Our target is an RNA-binding protein from a Flavobacteriaceae bacterium, or possibly one domain of it. The site is a patch of strands and loops where greasy side chains sit among charged ones, and the binder is an antibody Fv.

Here is the target: MRADLILWNLRYFKSRTLASQACKNGRIKVLGKSIKPSKEIFIGDKIFINKDQILKDITILKLPKNRIGAKIIDLYRKEEGVINKSNNINIKNISIKRTKGSGRPTKKERREIDKYSVK

And here is the starting Fv: VH: EVQLQESGPSLVKPSQTLSLTCSVTGDSSTVVFWNWIRKFPGNKLEYMGYIFYGDYTYYNPSLESRISITRDTSKNQYYLQLNSVTTEDTATYFCARNINTDEGYYWGQGTTLTVSS VL: QAVVTQESALTTSPGETVTLTCRSSTGAVTISNYANWVQEKPDHLFTGLIGGTDIRAPGVPARFSGSLIGDKAALTITGAQTEDEAIYFCALRFKPNWVFGGGTKLTVL

In silico complex, binder last:
């Protein structure tokens, strides 16, 4: 399934055109690399999304054949991490790796975040 | 630490069904690929298939008529079933885990199965 | 049907740099083939080394690196050690299937 279609179907953008433009602008990455709107996405793929000062890392659980309703969207993807660039401390989903008393990201975690950064 | 252990019979007769279990410790992740791979005499590897989140499965087309991969998440166990075996199915069978293509696989120790009358 | 080809055997010495290659019959190997490298030691001890062409698995020594060189995937061992004597398999993804190479026997003398 095309990346721009899946991003629209998963409600990350208000239109497929906006999703396609986000791909062309380098705001969507797979394996740390910007992707074309036509890039084929499969289950288990991780997609990095940079939108409106918010960075999201998602894993595809099921391919959405149409635009999915907001109440069932979690059946199709899992949000692994969320970073608000306007306030770095406002990160709530990175806690998955920090629940065991870790006060700051590990060097590995920092490199993974930096891999997805748009400079 | 993630550990995978294959178990099952070491000998099966031709035309019977092979059933193997992969028991997993040290991993509670649910959004992962659980793969089955076999190694034939002569060091040839064959990718058999996987089970993924929501019981989504993929099977190698060469095995699709005979293979079934299932799971029991309450036991943290993953199962391989291969129907109508022949002596050509004699191999060492491995389960392997990966999250995505970003990391390498965690491999089990393997279990050797001989198909013989 | 895709065929993945590797050198059947290579010999190196401790401290040397050696490169193993992985070729596809369908054309150039790209990042979309998600090249994987796995090491087999005696008693069927399989260790995943590299996924996604160049991503080292946790705990894998830094002397192992993955890359694309020309039309092939490559595993480079920089400063080989005697314990690196093993069989090395590559696997390439040809959506949605995976195909393994025949393996390279690396001897470290």
């Amino acid at each position: 399934m095309r990346a721009d279609l899946i991003l629209w179907n998963l409600r990350y953008f208000k239109s497929r055109t906006l999703a396609s433009q986000a791909c062309k602008n380098g705001r969507i990455k797979v394996l740390g690399k910007s992707i074309k709107p036509s890039k084929e996405i499969f289950i288990g793929d991780k997609i990095f999304i940079n939108k409106d000062q918010i960075l999201k890392d998602i894993t595809i659980l099921k391919l959405p054949k149409n635009r999915i309703g907001a109440k069932i969207i979690d059946l199709y993807r899992k949000e692994e991490g969320v970073i608000n660039k306007s306030n770095n401390i406002n990160i709530k989903n990175i806690s998955i790796k920090r629940t065991k008393g870790s006060g700051r990201p590990t060097k590995k975690e920092r490199r993974e975040i930096d891999k997805y950064s748009v400079k | 630490e993630v550990q995978l252990q294959e178990s099952g019979p070491s000998l099966v007769k031709p035309s019977q069904t092979l059933s193997l279990t992969c028991s997993v410790t040290g991993d509670s992740s649910t959004v992962v690929f659980w793969n089955w791979i076999r190694k034939f005499p002569g060091n040839k590897l064959e990718y058999m298939g996987y089970i993924f989140y929501g019981d989504y499965t993929y099977y190698n087309p060469s095995l699709e008529s005979r293979i079934s991969i299932t799971r029991d998440t309450s036991k943290n166990q993953y199962y391989l079933q291969l129907n109508s075996v022949t002596t050509e199915d004699t191999a060492t069978y491995f389960c392997a885990r990966n999250i995505n293509t970003d990391e390498g696989y965690y491999w089990g120790q393997g279990t050797t199965l001989t198909v013989s009358s | 049907q895709a065929v993945v080809t590797q050198e059947s055997a290579l010999t190196t010495s401790p401290g040397e740099t050696v490169t193993l290659t992985c070729r596809s019959s369908t054309g150039a190997v790209t990042i979309s083939n998600y090249a994987n490298w796995v090491q087999e030691k005696p008693d069927h001890l399989f260790t995943g080394l590299i996924g996604g062409t160049d991503i080292r698995a946790p705990g894998v020594p830094a002397r192992f690196s993955g890359s694309l060189i020309g039309d092939k995937a490559a595993l480079t061992i920089t400063g080989a050690q005697t314990e690196d004597e093993a069989i090395y398999f590559c696997a390439l993804r040809f959506k949605p299937n995976w195909v393994f190479g025949g393996g390279t026997k690396l001897t470290v003398l």

Numbering runs sequentially along each chain. Antibody residues carry a VH or VL label, and unlabelled residues belong to the target. Every structure and effect we discuss is a computer prediction, with no experiment behind it.

At the outset, the aromatics of VH CDR-H1 and CDR-H2 cover I43, G44 and L61. CDR-H3 reaches K46 and L31, while VL meets L31 from CDR-L1 and the K39 and E40 loop from CDR-L3. This Fv is our working design, and each mutant is built on, and compared with, the working design of the moment.

We begin in CDR-H2 with VH F52W, and predicted affinity is lower. The phenylalanine lies against I43, G44 and L61, whereas the tryptophan mutant cannot be placed on the target with confidence. The larger ring may fit this surface poorly, but we have no reliable contacts to check that against. We keep the phenylalanine.

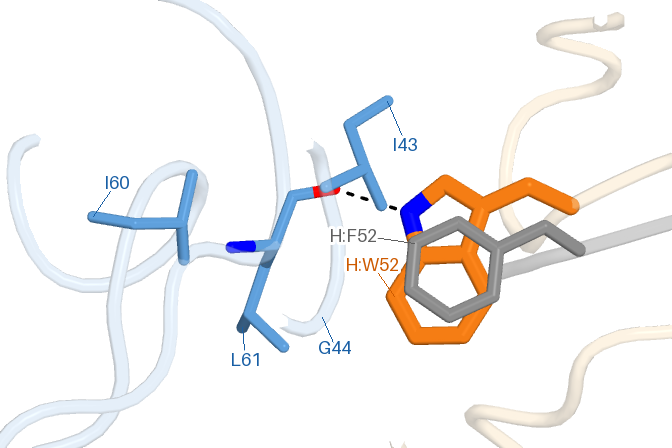
VH F52W beside I43, G44, I60 and L61, with the old side chain gray, the new one orange and target residues blue. Dashes in these pictures mark polar contacts in a single prediction; the discussion ignores those that don't recur across predictions.

Next door, VH Y53V gives lower predicted affinity. The tyrosine rests on L61, and with valine the binding arrangement becomes uncertain. Valine is hydrophobic but short and branched, so it plausibly lacks the reach and flat face that let a ring cover a leucine. The tyrosine stays.

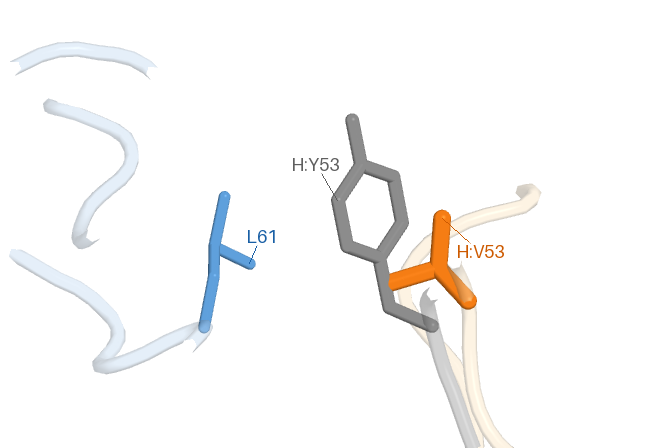
VH Y53V near L61, with the mutant overlaid on the earlier design's pose.

Further along the loop comes VH Y56W, for which predicted affinity is lower. The tyrosine sits against I43, and again the mutant has no trustworthy placement. Tryptophan offers more surface, but perhaps in a shape that this spot cannot use. We leave this swap behind.

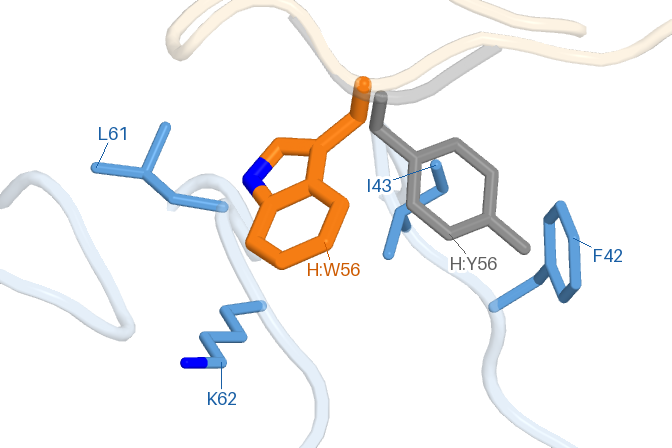
VH Y56W near F42, I43, L61 and K62, with the mutant overlaid on the earlier design's pose.

Now to CDR-L1 and VL S32D, where predicted affinity is much higher. The serine only brushes K39, while the aspartate forms a salt bridge with it. A side chain of modest size now offers a negative charge to a lysine already within reach, which is the likely source of the gain. This mutant becomes the working design.

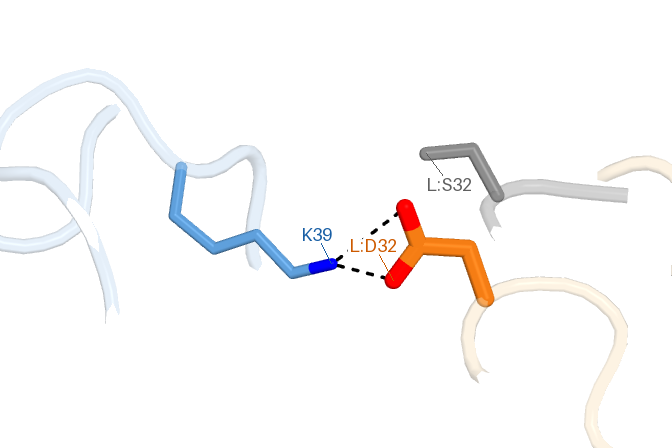
VL S32D beside the target's K39.

With VH I99K, in CDR-H3, predicted affinity is higher. The isoleucine has no consistent contact with the target, and the lysine merely grazes T59. Elsewhere, VL K95 stops leaning on E40. These small changes do not explain the gain, but the swap joins the working design.

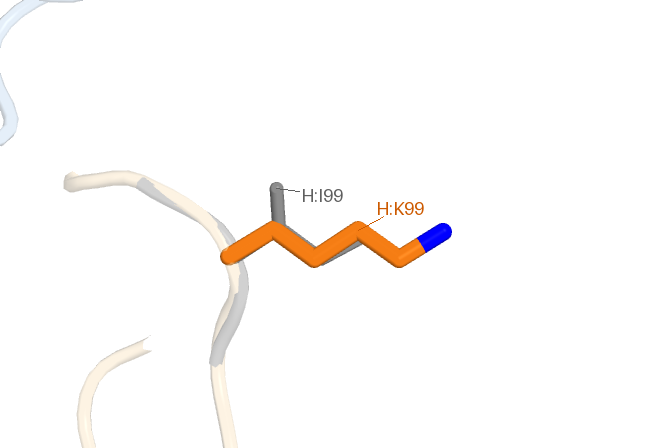
VH I99K, with the old binder overlaid on the new pose and no target residue near enough to draw.

Back in CDR-H2, VH Y53F leaves predicted affinity about the same. In the current working design the tyrosine touches L61 and L75, and phenylalanine keeps both while adding Y116. Set beside the valine mutant, this suggests that the ring matters and the hydroxyl is dispensable. With no clear gain, we keep the tyrosine.

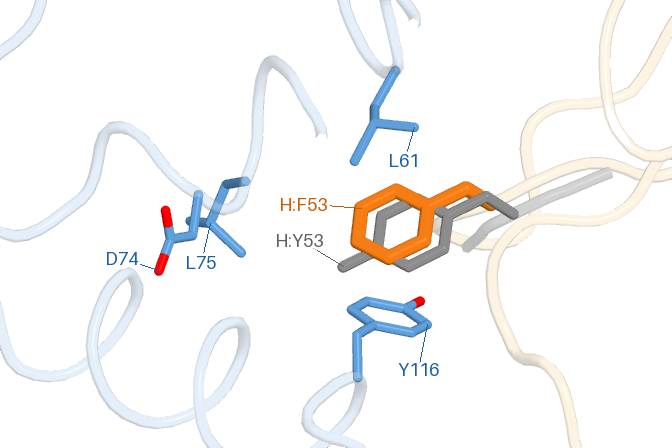
VH Y53F among L61, D74, L75 and Y116.

In the middle of CDR-H3 we try VH T101H, and predicted affinity is much lower. The threonine pairs its backbone with that of G44, makes further hydrogen bonds to the backbones of G44 and D45, and also bonds to the D45 side chain. Histidine keeps the backbone pairing and the bond to D45 and presses against G44, but loses those further bonds to the target's backbone.

Around it, VH N100 leaves K46 and VL P96 leaves F42, although VH V31 picks up K78. A compact hydroxyl seems able to tuck against this strand in a way that an imidazole ring cannot. The threonine remains.

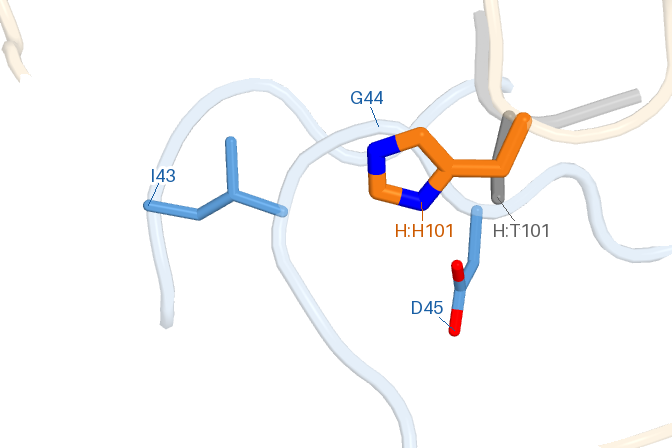
VH T101H beside I43, G44 and D45.

For VL Y34S, in CDR-L1, predicted affinity is much lower. The tyrosine lies against L31, and serine makes no lasting contact at all. VH T101 also loses its hydrogen bonds to the backbone of G44 and D45. The ring may therefore both cover the leucine and help hold CDR-H3 against the strand, and we retain it.

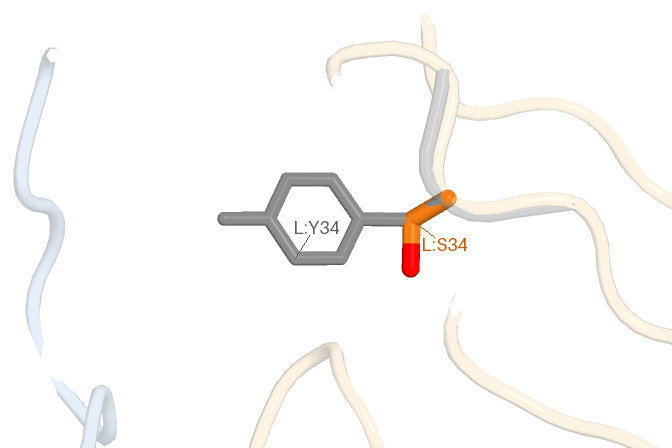
VL Y34S, with the old binder overlaid on the new pose and no target residue near enough to draw.

At the same position, VL Y34R yields lower predicted affinity. Arginine preserves the contact with L31 and adds a salt bridge to D45, but VH T101 loses its bond to the D45 backbone. The long side chain probably replaces part of the ring's packing, which would explain a smaller drop than with serine. Notice that a new salt bridge does not guarantee a gain. We stay with tyrosine.

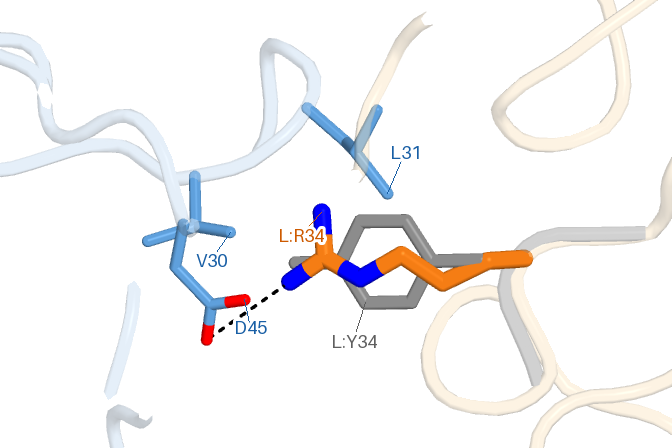
VL Y34R near V30, L31 and D45, with the old binder overlaid on the new pose.

Moving to CDR-L2, we find that VL G52P has much lower predicted affinity. The glycine just skims L31, and proline makes no steady contact. The Fv shifts on the target, VH N100 comes away from K46, and VH T101 loses its bonds to G44. Proline adds bulk and restricts the backbone, either of which could upset a loop built around glycine. The swap is dropped.

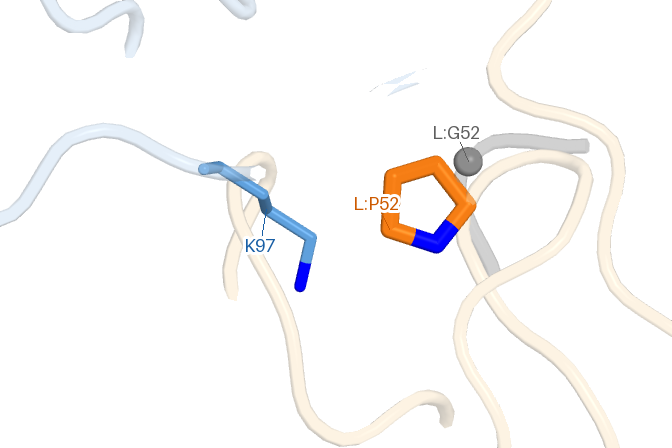
VL G52P near K97, with the old binder overlaid on the new pose.

Near the base of CDR-H3, VH Y105F gives higher predicted affinity. Neither ring has a steady contact with the target, though VH V31 now reaches K78. Removing the hydroxyl might subtly reposition the loops, but the contacts give no direct explanation. We carry this swap into the working design.

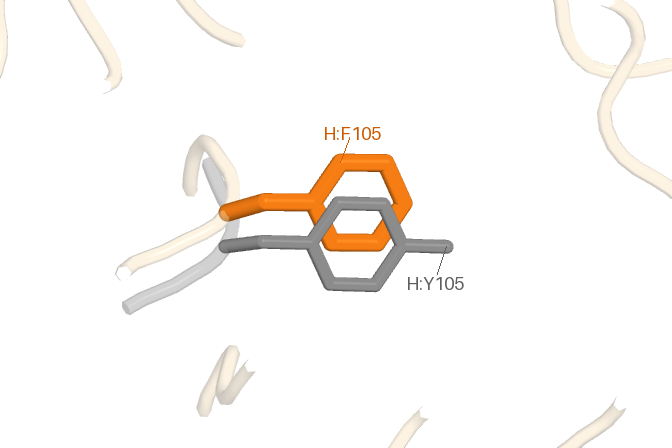
VH Y105F, with no target residue near enough to draw.

On this new background we revisit VH Y53F, and predicted affinity is essentially unchanged. Both rings rest on L61, and phenylalanine again adds Y116, while VH N100 loses touch with K46. As before, either ring appears to serve, and the tyrosine stays in place.

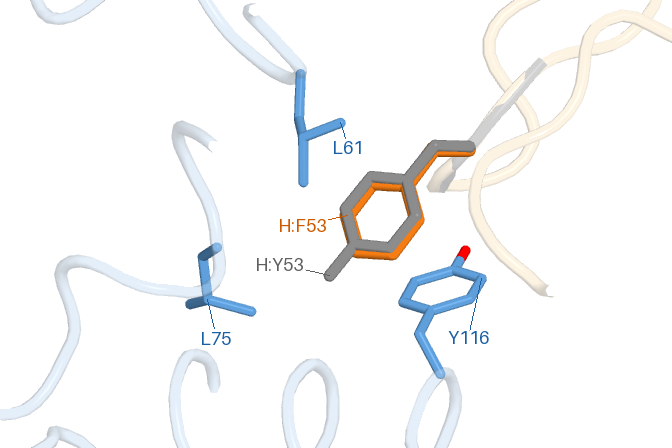
VH Y53F near L61, L75 and Y116, with the old binder overlaid on the new pose.

Then comes VH D102P in CDR-H3, with much lower predicted affinity. The aspartate nestles against L31 and K46, whereas proline keeps only a faint contact with L31. The binder moves, separating VH V31 from K78 and VH N100 from K46, and breaking the backbone pairing between VH T101 and G44. Proline has no amide hydrogen and little conformational freedom, so it probably distorts the stretch that meets the strand. We keep the aspartate.

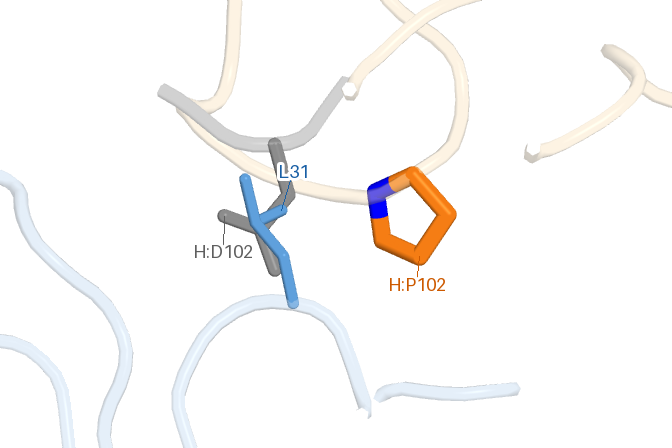
VH D102P near L31, with the old binder overlaid on the new pose.

Returning to CDR-L2 for VL G52E, we see much lower predicted affinity. Glutamate makes fuller contact with L31 than glycine does, and VL K95 gains a salt bridge to D45. Yet the Fv is displaced, VH T101 loses its bonds to G44, and VH V31 loses K78. Since proline and glutamate both shift the pose, this position seems to need glycine's small size or its backbone freedom. The working design is unchanged.

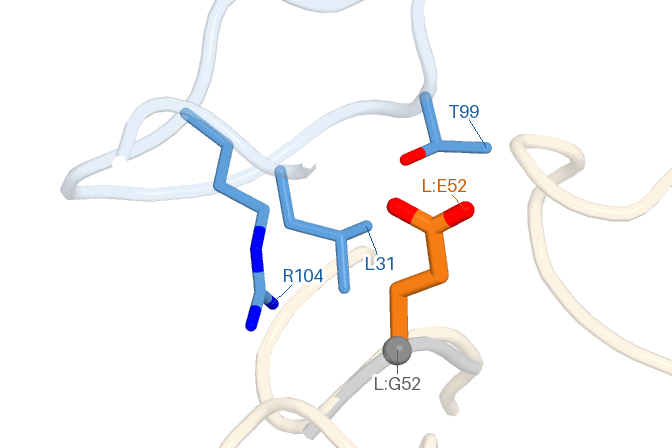
VL G52E near L31, T99 and R104, with the old binder overlaid on the new pose.

In CDR-H2, VH Y56I produces lower predicted affinity. The tyrosine now spans F42 and I43, while isoleucine reaches only I43, and a new contact between VH F33 and I43 does not make up the difference. Taken with the tryptophan mutant, this points to a preference for tyrosine's size and shape. We hold on to it.

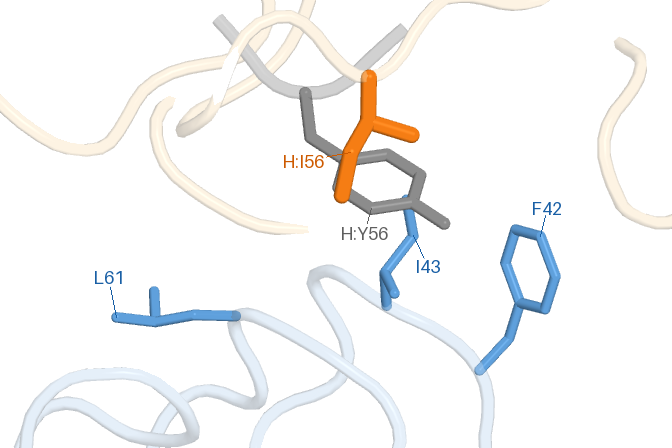
VH Y56I beside F42, I43 and L61.

For VL I55K, in CDR-L2, predicted affinity is lower. The isoleucine is only lightly in touch with L31, and lysine lies against it more fully. The contacts alone do not explain the loss, although a positive charge with no acidic partner may be unwelcome on this lysine-rich target. The isoleucine stays.

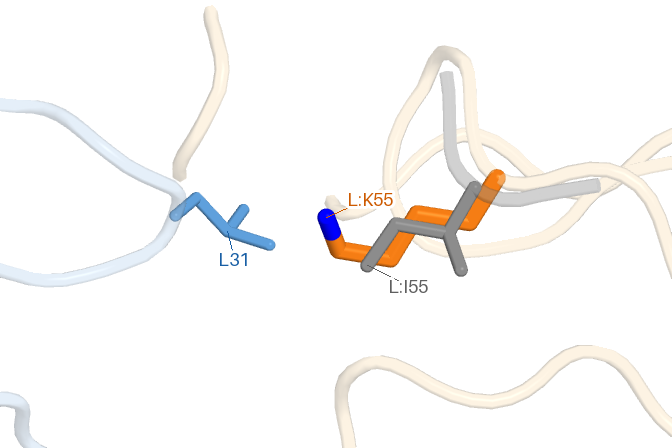
VL I55K beside the target's L31.

That leaves the best design overall, which carries VL S32D, VH I99K and VH Y105F. Its predicted affinity is much higher than that of the starting Fv, and its modelled interface is moderately confident.

Here is its sequence: VH: EVQLQESGPSLVKPSQTLSLTCSVTGDSSTVVFWNWIRKFPGNKLEYMGYIFYGDYTYYNPSLESRISITRDTSKNQYYLQLNSVTTEDTATYFCARNKNTDEGFYWGQGTTLTVSS VL: QAVVTQESALTTSPGETVTLTCRSSTGAVTIDNYANWVQEKPDHLFTGLIGGTDIRAPGVPARFSGSLIGDKAALTITGAQTEDEAIYFCALRFKPNWVFGGGTKLTVL

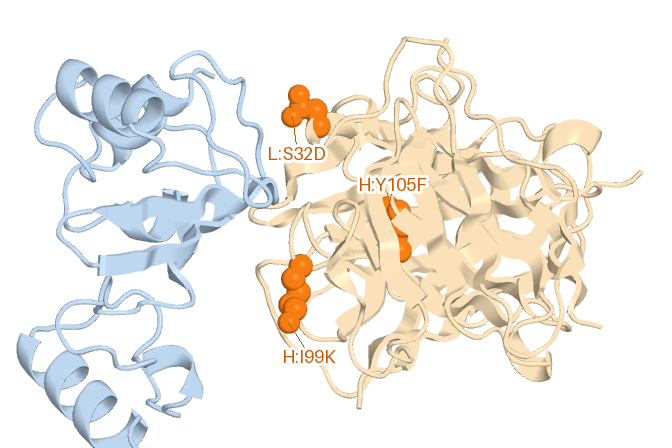
The whole final complex, with the target pale blue, the binder pale orange and the changed side chains as orange spheres.

So what does this target want from a binder? The predictions favor a compact hydrogen-bonding residue against the strand at G44 and D45, as VH T101 provides, with VH N100 and VH D102 lying against K46 on either side. Every large loss comes with some damage to the hydrogen bonds of VH T101, even when the swap is on the other chain.

Around that centre, they favor aromatic rings on the hydrophobic surface: VH F52 over I43, G44 and L61, tyrosine or phenylalanine at VH 53 on L61, VH Y56 across F42 and I43, and VL Y34 on L31. They also favor an acid facing K39, with VL D32 giving the largest gain. Lysine at VH 99 and phenylalanine at VH 105 help in the models, for reasons that remain unclear.

The predictions argue against enlarging VH F52 or VH Y56 to tryptophan, trading the contact rings for nonaromatic side chains, and putting histidine at VH 101, proline at VH 102 or lysine at VL 55. VL 52 appears best left as glycine. Above all, they disfavor gaining a contact or a salt bridge at the expense of the hydrogen bonds to the backbone of G44 and D45.